The target is a family IB HAD hydrolase from Acetobacteraceae. Its binding site is a largely helical, hydrophobic surface with arginines along the edges.

Target sequence: MRVAVFDLDGTISHRDLFLVFLMEATRRLGPARPMRTALLPLHTLRYGLRRTTNAALKAAFLDAILCDRERSTLQEIAADFAERCLIREIKPAALRAIERHRQAGDGLVLASASFDLYVEPIAQRLGFDAAISTRVAWTADGRVTGALDGNNLRGAPKLEAVRELMDRRFREGQEFVAYSDHESDVPLLAAAGSAIAVDPTRKLRQEATRRGWAIVDWRAPERQFAGRRL

The starting design is an 88-residue minibinder with three helices: EEEEEEEEEEEERADALYERREFIELIVEVLKNSLKKEDAIKFMKKFAPQVKKIRDKVSDGELDDEMKEFLKIFLEIFEEEVEKEEEE

Folding the sequences together gives this model.
Amino acid sequence: MRVAVFDLDGTISHRDLFLVFLMEATRRLGPARPMRTALLPLHTLRYGLRRTTNAALKAAFLDAILCDRERSTLQEIAADFAERCLIREIKPAALRAIERHRQAGDGLVLASASFDLYVEPIAQRLGFDAAISTRVAWTADGRVTGALDGNNLRGAPKLEAVRELMDRRFREGQEFVAYSDHESDVPLLAAAGSAIAVDPTRKLRQEATRRGWAIVDWRAPERQFAGRRL
Amino acid sequence: EEEEEEEEEEEERADALYERREFIELIVEVLKNSLKKEDAIKFMKKFAPQVKKIRDKVSDGELDDEMKEFLKIFLEIFEEEVEKEEEE
């Protein structure tokens, strides 16, 4: 038995799901903090001019749109969102890879820098055994804050979280195979027994070529294959 | 080899621009759901010229091509939304 560790955004999904989730939440709930919402154009401008970080921009959106919402409300929206993601956002080749591992009896782990709010229900619906994701912070009475609980699980922090899960749940010296599209996951990929670069960014493609990691194209093959068969 | 690197750079830029367009479109969506329609349009009409002034005040040497394209997309989306709402 092996363990397969997958990144979500750009690896399993066609695109970054953070924006898609927040658009759904905005449509359903409106913003949590209207005055903070009026500042989002400024935050976005600063991001585009490289005066702030991607994490800071995401935190500003979290604060403006989701802050102070109840856990049950957000869980319901995230569950609906996860169901739509399976239909609209997941690469067919990713589903086949997940199923291949499941049929082989491999452990399935989703490891994402994206927020637990929607990563967890997506992992559940895809049949993952565990999900590791960036956590949003909650108040004692179960309301979201505009802050993260702990580290953004990107790069080395993601690898450390995966190792902690492996020690807790898969204690053997079993190898894991890792799938990712982005160079921020090089620490995870380098620690894996097998590393697969999925639709990689230019930087990850260069690293994968240099290290001899497999490179796969999950975006286009089904359309071309289907055209040739029929 | 050099041609292959240029193609990869173009693909990376296209992905980055797509993400920035979605972010800006999210901003418009959020504004329209956060404010009364009239107030959202009024804000966008006031904000877009300020972005243009910022672009013009920053020296050309301080803005790379990606930043310039981002500002272009930002203004395009905000101005298109104002025009659309005024026709209604």
């Amino acid at each position: 038995m092996r363990v397969a560790v997958f990144d979500l955004d750009g690896t399993i999904s066609h695109r970054d799901l953070f924006l898609v989730f927040l658009m759904e939440a905005t449509r359903r709930l409106g913003p949590a903090r209207p005055m903070r919402t009026a500042l989002l154009p400024l935050h976005t401008l600063r991001y585009g001019l490289r005066r702030t970080t991607n994490a800071a921009l995401k935190a500003a959106f979290l604060d403006a749109i989701l802050c102070d919402r109840e856990r049950s409300t957000l869980q319901e929206i995230a569950a609906d969102f996860a169901e739509r993601c399976l239909i609209r956002e997941i690469k067919p080749a990713a589903l086949r890879a997940i199923e291949r591992h499941r049929q082989a009896g491999d452990g399935l782990v989703l490891a994402s820098a994206s927020f637990d709010l929607y990563v967890e229900p997506i992992a559940q619906r895809l049949g993952f055994d565990a999900a590791i994701s960036t956590r949003v912070a909650w108040t004692a009475d179960g309301r979201v804050t505009g802050a993260l609980d702990g580290n953004n699980l990107r790069g080395a922090p993601k690898l450390e979280a995966v190792r902690e899960l492996m020690d807790r749940r898969f204690r053997e010296g079993q190898e894991f195979v890792a799938y990712s599209d982005h160079e921020s996951d090089v620490p995870l990929l380098a620690a894996a027994g097998s590393a697969i670069a999925v639709d990689p960014t230019r930087k990850l493609r260069q690293e994968a070529t240099r290290r001899g990691w497999a490179i796969v194209d999950w975006r286009a093959p089904e359309r071309q294959f289907a055209g040739r068969r029929l | 080899e050099e041609e292959e690197e240029e193609e990869e750079e173009e693909e990376e830029r296209a992905d980055a621009l797509y993400e920035r367009r979605e972010f800006i479109e999210l901003i418009v969506e959020v504004l329209k759901n956060s404010l009364k329609k009239e107030d959202a349009i009024k804000f966008m009409k006031k904000f877009a010229p300020q972005v243009k002034k910022i672009r013009d005040k920053v020296s050309d040497g301080e803005l790379d091509d990606e930043m310039k394209e981002f500002l272009k997309i930002f203004l395009e989306i905000f101005e298109e939304e104002v025009e659309k709402e005024e026709e209604e």

All structures and all changes in binding described here come from computation, and none has been checked by experiment. Each step edits the template, meaning the best design so far. Edited positions are always the binder's, and the residues they touch are the target's.

What follows from F23L+I24T+V30Q+L71P? Binder F23 rests on target L19, Y47 and L57, I24 grazes T44, V30 meets T37, and L71 meets L49. The result is a large predicted loss, and the template stays. The binder shifts, with L23 against target L19, T44 and F61 and Q30 hydrogen-bonded to T26, while T24 and P71 have no lasting partners. Proline may disrupt helix 3, though its effect is not isolated.

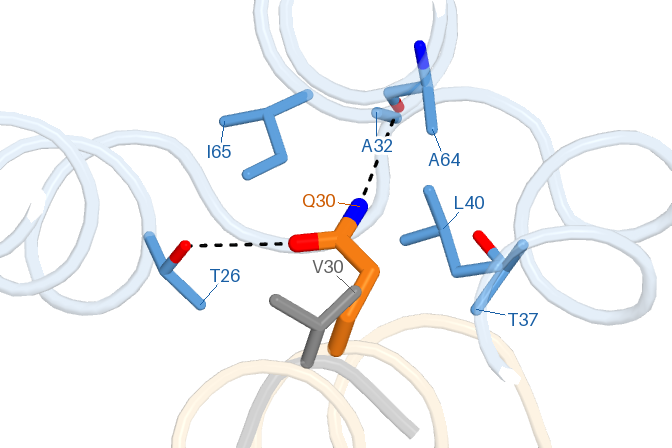
V30Q, with the old side chain in gray, the new one in orange, and target residues including T26, T37 and I65 in blue. Each close-up shows one of several predicted models, with close polar atoms joined by dashes; the discussion ignores those that don't recur across predictions.

What does E8Q do, where the glutamate only brushes target R205? Predicted binding is essentially unchanged, and the edit is not kept. Q8 makes no steady contact, suggesting that this charge matters little in the present pose.

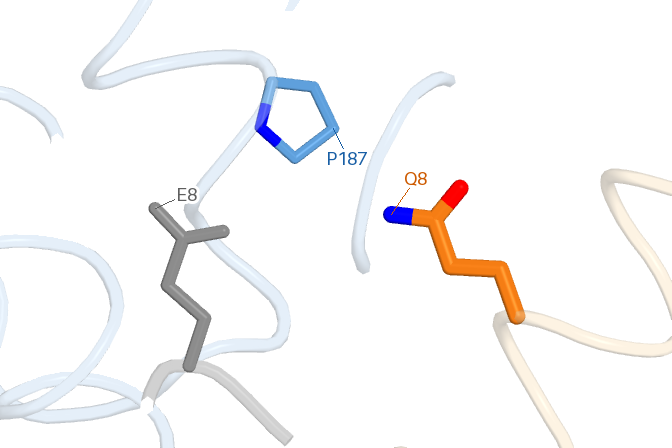
E8Q near target P187, with the old binder overlaid on the new pose.

How does E12I+I24T+F70Q fare? Binder E12 and I24 skim target R202 and T44, respectively, while F70 lies across T44, L45 and G48. By the model, this variant is far less likely to bind, and it is dropped. It cannot be placed reliably on the target, perhaps because polar glutamine poorly replaces a ring on a nonpolar patch.

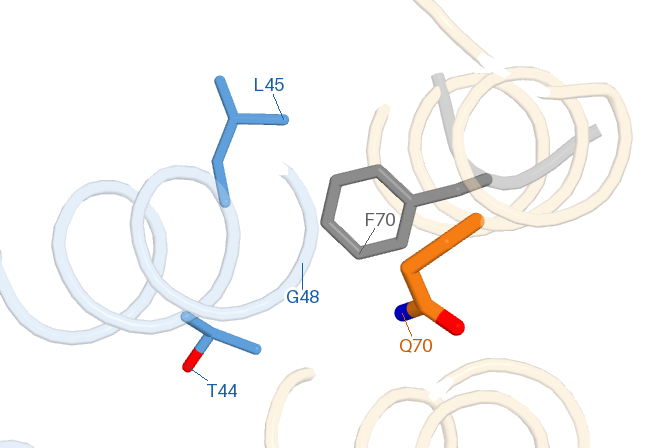
F70Q beside target T44, L45 and G48.

What about F23Q+I54K+F74M? Binder F23 touches target L19, Y47 and L57, I54 just reaches L45, and F74 covers P41 and L45. The set is predicted to diminish binding and is discarded. M74 keeps both partners and adds T44, but Q23 retains only L19, and K54 sits near target R51. Lost packing and charge repulsion may both contribute.

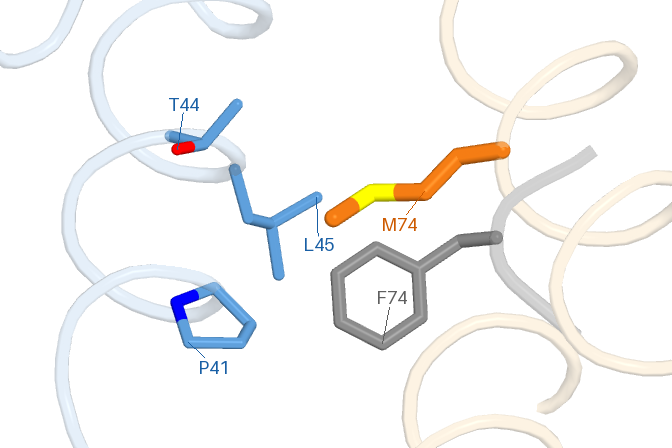
F74M with target P41, T44 and L45.

Does E8S+E12D+E29R+F70L help or hurt? Binder E8 and E12 lightly touch target R205 and R202, E29 has no steady partner, and F70 covers T44, L45 and G48. The edits are predicted to destabilize the complex greatly, so the template stands. No dependable pose emerges. Of these residues only F70 was well packed, which hints that leucine is too small there.

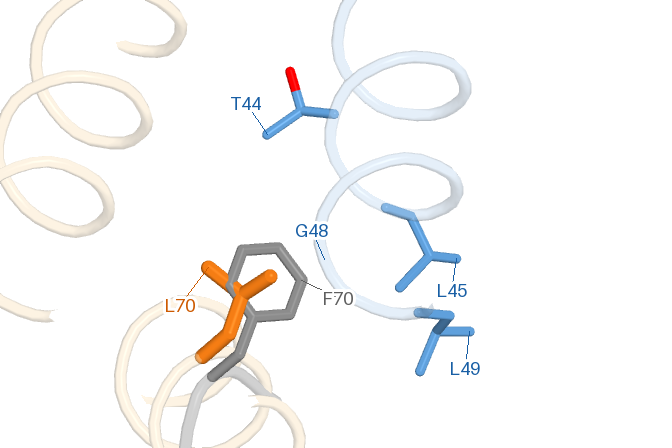
F70L overlaid on the template's pose, near target T44, L45, G48 and L49.

What happens with L26E+L63Y+D64F+L71A? Binder L26 nestles among target L19, M23 and F61, and D64 forms a salt bridge with R50. Target L49 touches binder L71 and, faintly, L63. A large predicted loss rules the set out, and the pose is uncertain. Plausible causes include a charge among hydrophobic residues, a missing salt bridge and reduced packing.

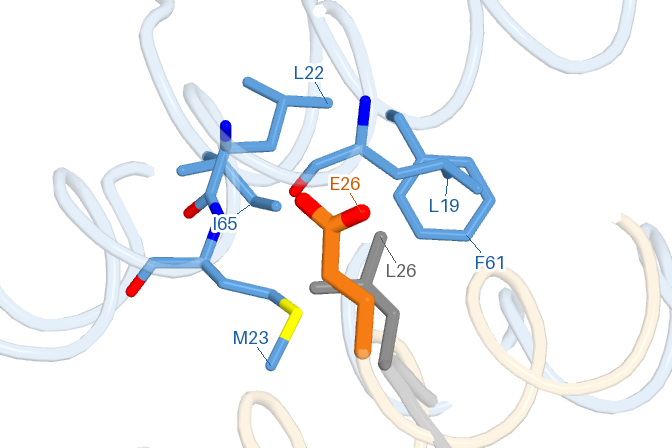
L26E overlaid on the template's pose, among target L19, L22, M23, F61 and I65.

What does F47Y do to a ring that lies against target P41? It is predicted to diminish binding sharply and is not adopted. Without a reliable pose, contacts cannot explain the result. The only addition is a hydroxyl, which may be costly to bury here.

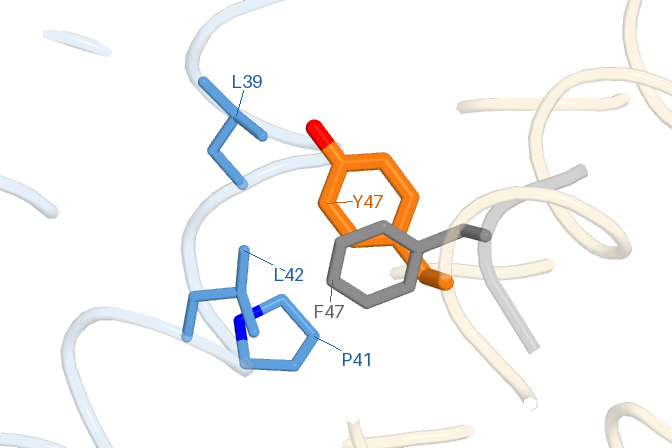
F47Y near target L39, P41 and L42.

How does F23K+L26A+L31F compare? Binder F23 contacts target L19, Y47 and L57, L26 contacts L19, M23 and F61, and L31 contacts P41. The variant is less likely to bind, by the model, and is set aside. F31 adds target A38, but K23 only grazes L19 and A26 loses F61. Thinner hydrophobic packing along helix 1 is a likely reason.

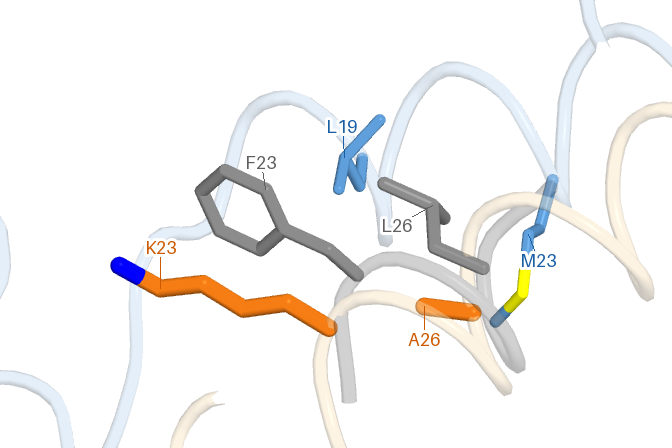
F23K+L26A by target L19 and M23, with the old binder overlaid on the new pose.

What comes of L26Y+S34R+F43L? Binder L26 sits against target L19, M23 and F61, S34 against P31 and T37, and F43 against P41. The predicted loss is large, leaving the template unchanged. No trustworthy pose is found. Tyrosine and arginine may crowd their sites, but the three effects cannot be separated.

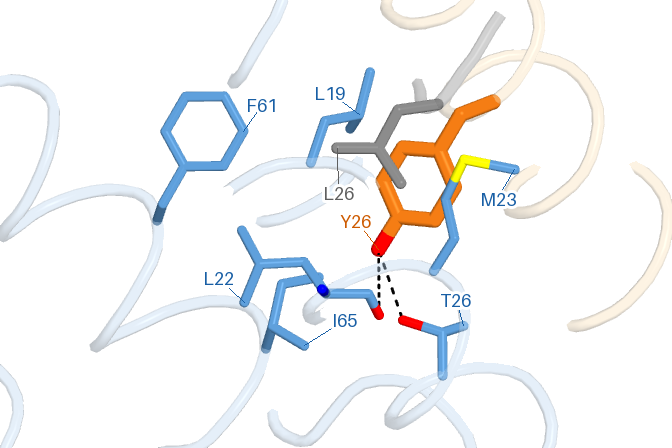
L26Y among target residues including L19, M23, T26 and F61.

What is the effect of L71T, where leucine leans on target L49? It is predicted to destabilize the complex, so leucine stays. T71 scarcely reaches target L45 and L49, and binder I27 loses P41, although binder F47 gains L45. Shorter, more polar and less suited to a helix, threonine probably supports this surface less well.

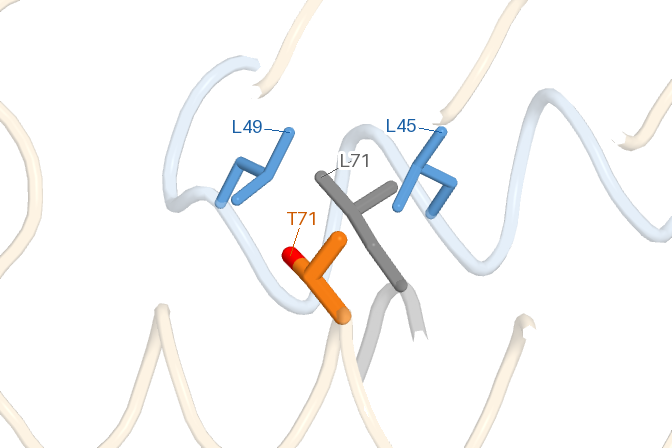
L71T beside target L45 and L49.

Where does E29K+D64V+L71D lead? Binder E29 lacks a regular partner, D64 pairs with target R50, and L71 touches L49. By the model, binding becomes far less likely, and the edits are dropped. The pose is unresolved, but removing a salt bridge while placing a charge beside a leucine could account for the loss.

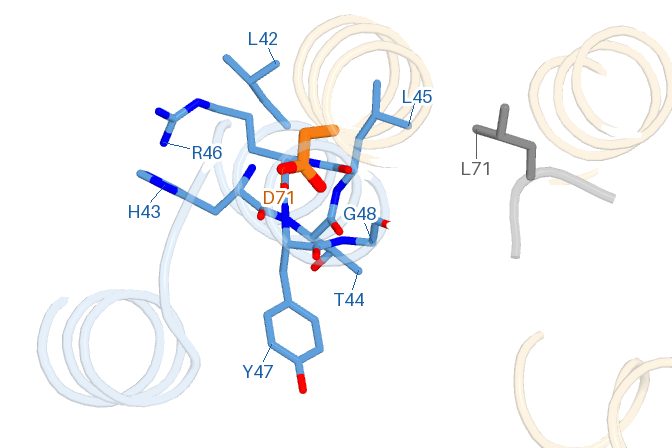
L71D overlaid on the template's pose, near target residues including T44, L45 and G48.

And F43L+E66L+F70L? Binder F43 rests on target P41, E66 forms a salt bridge with R50, and F70 spans T44, L45 and G48. This set brings a large predicted loss and is not kept. No convincing placement emerges. Every variant replacing F70 has fared badly, which suggests the ring matters, though other edits always came with it.

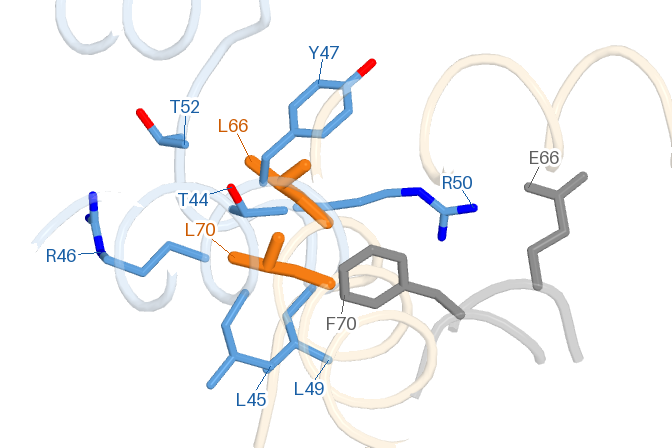
E66L+F70L overlaid on the template's pose, near target residues including T44, L45 and R50.

What does N33M change, where asparagine touches target T26? It is predicted to boost binding, and the variant becomes the template. The pose shifts, and M33 lies along target M23, T26 and R27. Binder L31 also gains target T37, and binder E66 forms a salt bridge with target K203. The longer, nonpolar side chain probably covers more surface, though the repositioning may contribute too.

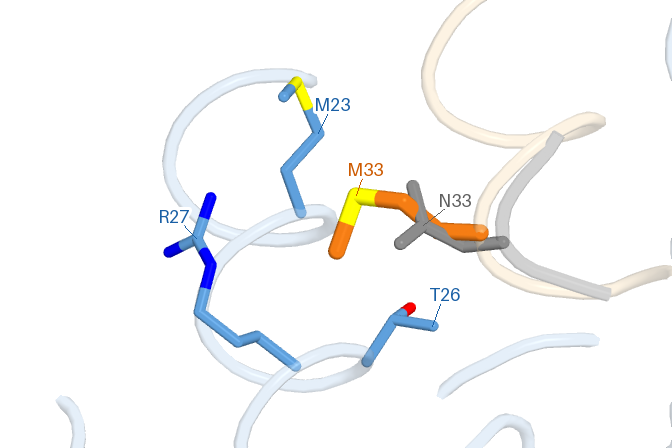
N33M by target M23, T26 and R27, with the old binder overlaid on the new pose.

How does E8D+R20Y+F47W+M67Q turn out? In this template, binder E8 and R20 have no steady partners, F47 touches target P41 and L42, and M67 touches L49 and R50. The combination is predicted to stabilize the complex and is carried forward. In a shifted pose, D8 forms a salt bridge with target R205, and Y20 settles on Y47 and G48. W47 and Q67 keep the old partners, with Q67 adding a hydrogen bond to the backbone of target L49.

Elsewhere, binder E9, E11 and Y18 pick up target R202, R219 and R15, respectively, while binder L26 and L31 lose some packing. The new aromatic and polar contacts may outweigh those losses, but no single edit can be credited. The tolerance of W47 suggests that size alone was not the trouble with F47Y.

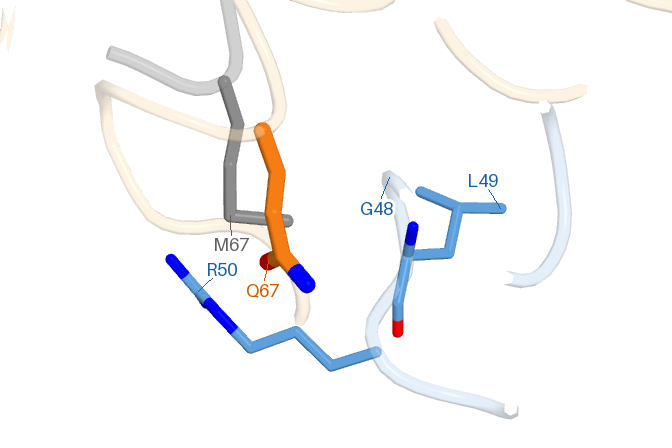
M67Q by target G48, L49 and R50, with the old binder overlaid on the new pose.

What results from V30A+S34A+E85L? Binder V30 now touches target T26, P31, T37 and I65, S34 touches P34, and E85 has no stable contact. The outcome is a predicted gain, and all three edits enter the template. A30 keeps only target P31, A34 meets P31 and P34, and L85 remains without a partner. The contacts do not readily explain the gain, though small, helix-favoring alanines may sit comfortably against these prolines.

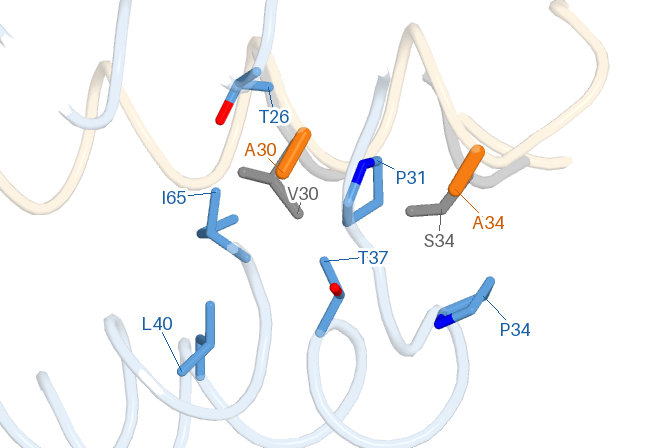
V30A+S34A near target residues including T26, P31, P34 and T37.

What does F23T+Q67I+F74Y bring? Binder F23 lies among target L19, L57, K58 and F61, Q67 bonds to the L49 backbone and touches R50, and F74 covers P41 and L45. The set is predicted to diminish binding greatly, and the template is retained. Y74 adds a hydrogen bond to the target's P41 backbone, but T23 reaches only T44 and F61, and I67 makes only glancing contacts. Binder E19 also loses its hydrogen bonds to target Y47 and N54. The lost packing and bonds probably outweigh the new bond.

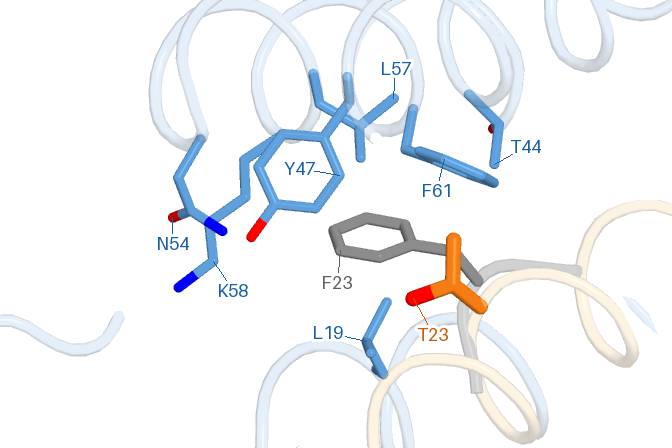
F23T among target residues including L19, T44, L57 and F61.

The best design overall carries E8D+R20Y+V30A+N33M+S34A+F47W+M67Q+E85L. By the model, it is far more likely to bind than the starting design, and its interface is predicted with confidence.

Final sequence: EEEEEEEDEEEERADALYEYREFIELIVEALKMALKKEDAIKFMKKWAPQVKKIRDKVSDGELDDEQKEFLKIFLEIFEEEVEKLEEE

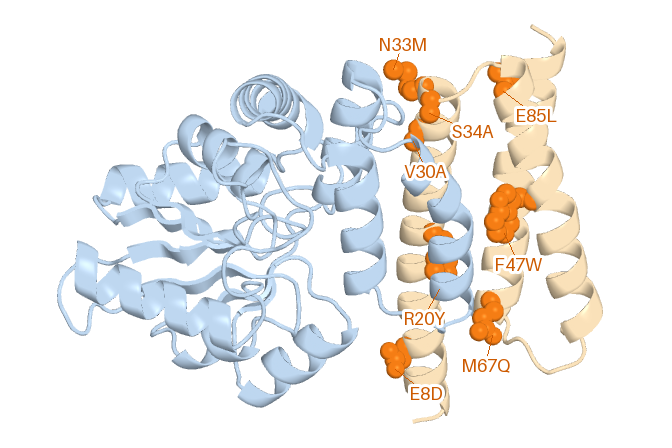
The final complex, with the target in pale blue, the binder in pale orange, and side chains that differ from the start as orange spheres.

Against this target, the predictions favor a broad hydrophobic face. On helix 1, binder F23, L26 and I27 surround target F61 and between them cover L19, M23 and L40, while binder Y20 lies on target Y47 and G48. The aromatic binder residues F43, W47, F70 and F74 cover the target helix around P41 and L45. Single edits support leucine over threonine at binder position 71 and methionine over asparagine at 33, although M33 ends up against target G30. Alanines appear to suit binder positions 30 and 34, on evidence from a combined step.

Around that face, the predictions favor matched polar groups: acidic binder E22 at target R15, E29 at R27, and D64 and E66 at R50, with hydrogen bonds from binder E19 to target Y47 and N54 and from Q67 to the L49 backbone. They disfavor tyrosine at binder position 47. Mostly on evidence from combined edits, they also argue against giving up the rings at 23 and 70, replacing the leucines at 26 and 71 with small or polar residues, and removing the acids that face target R50.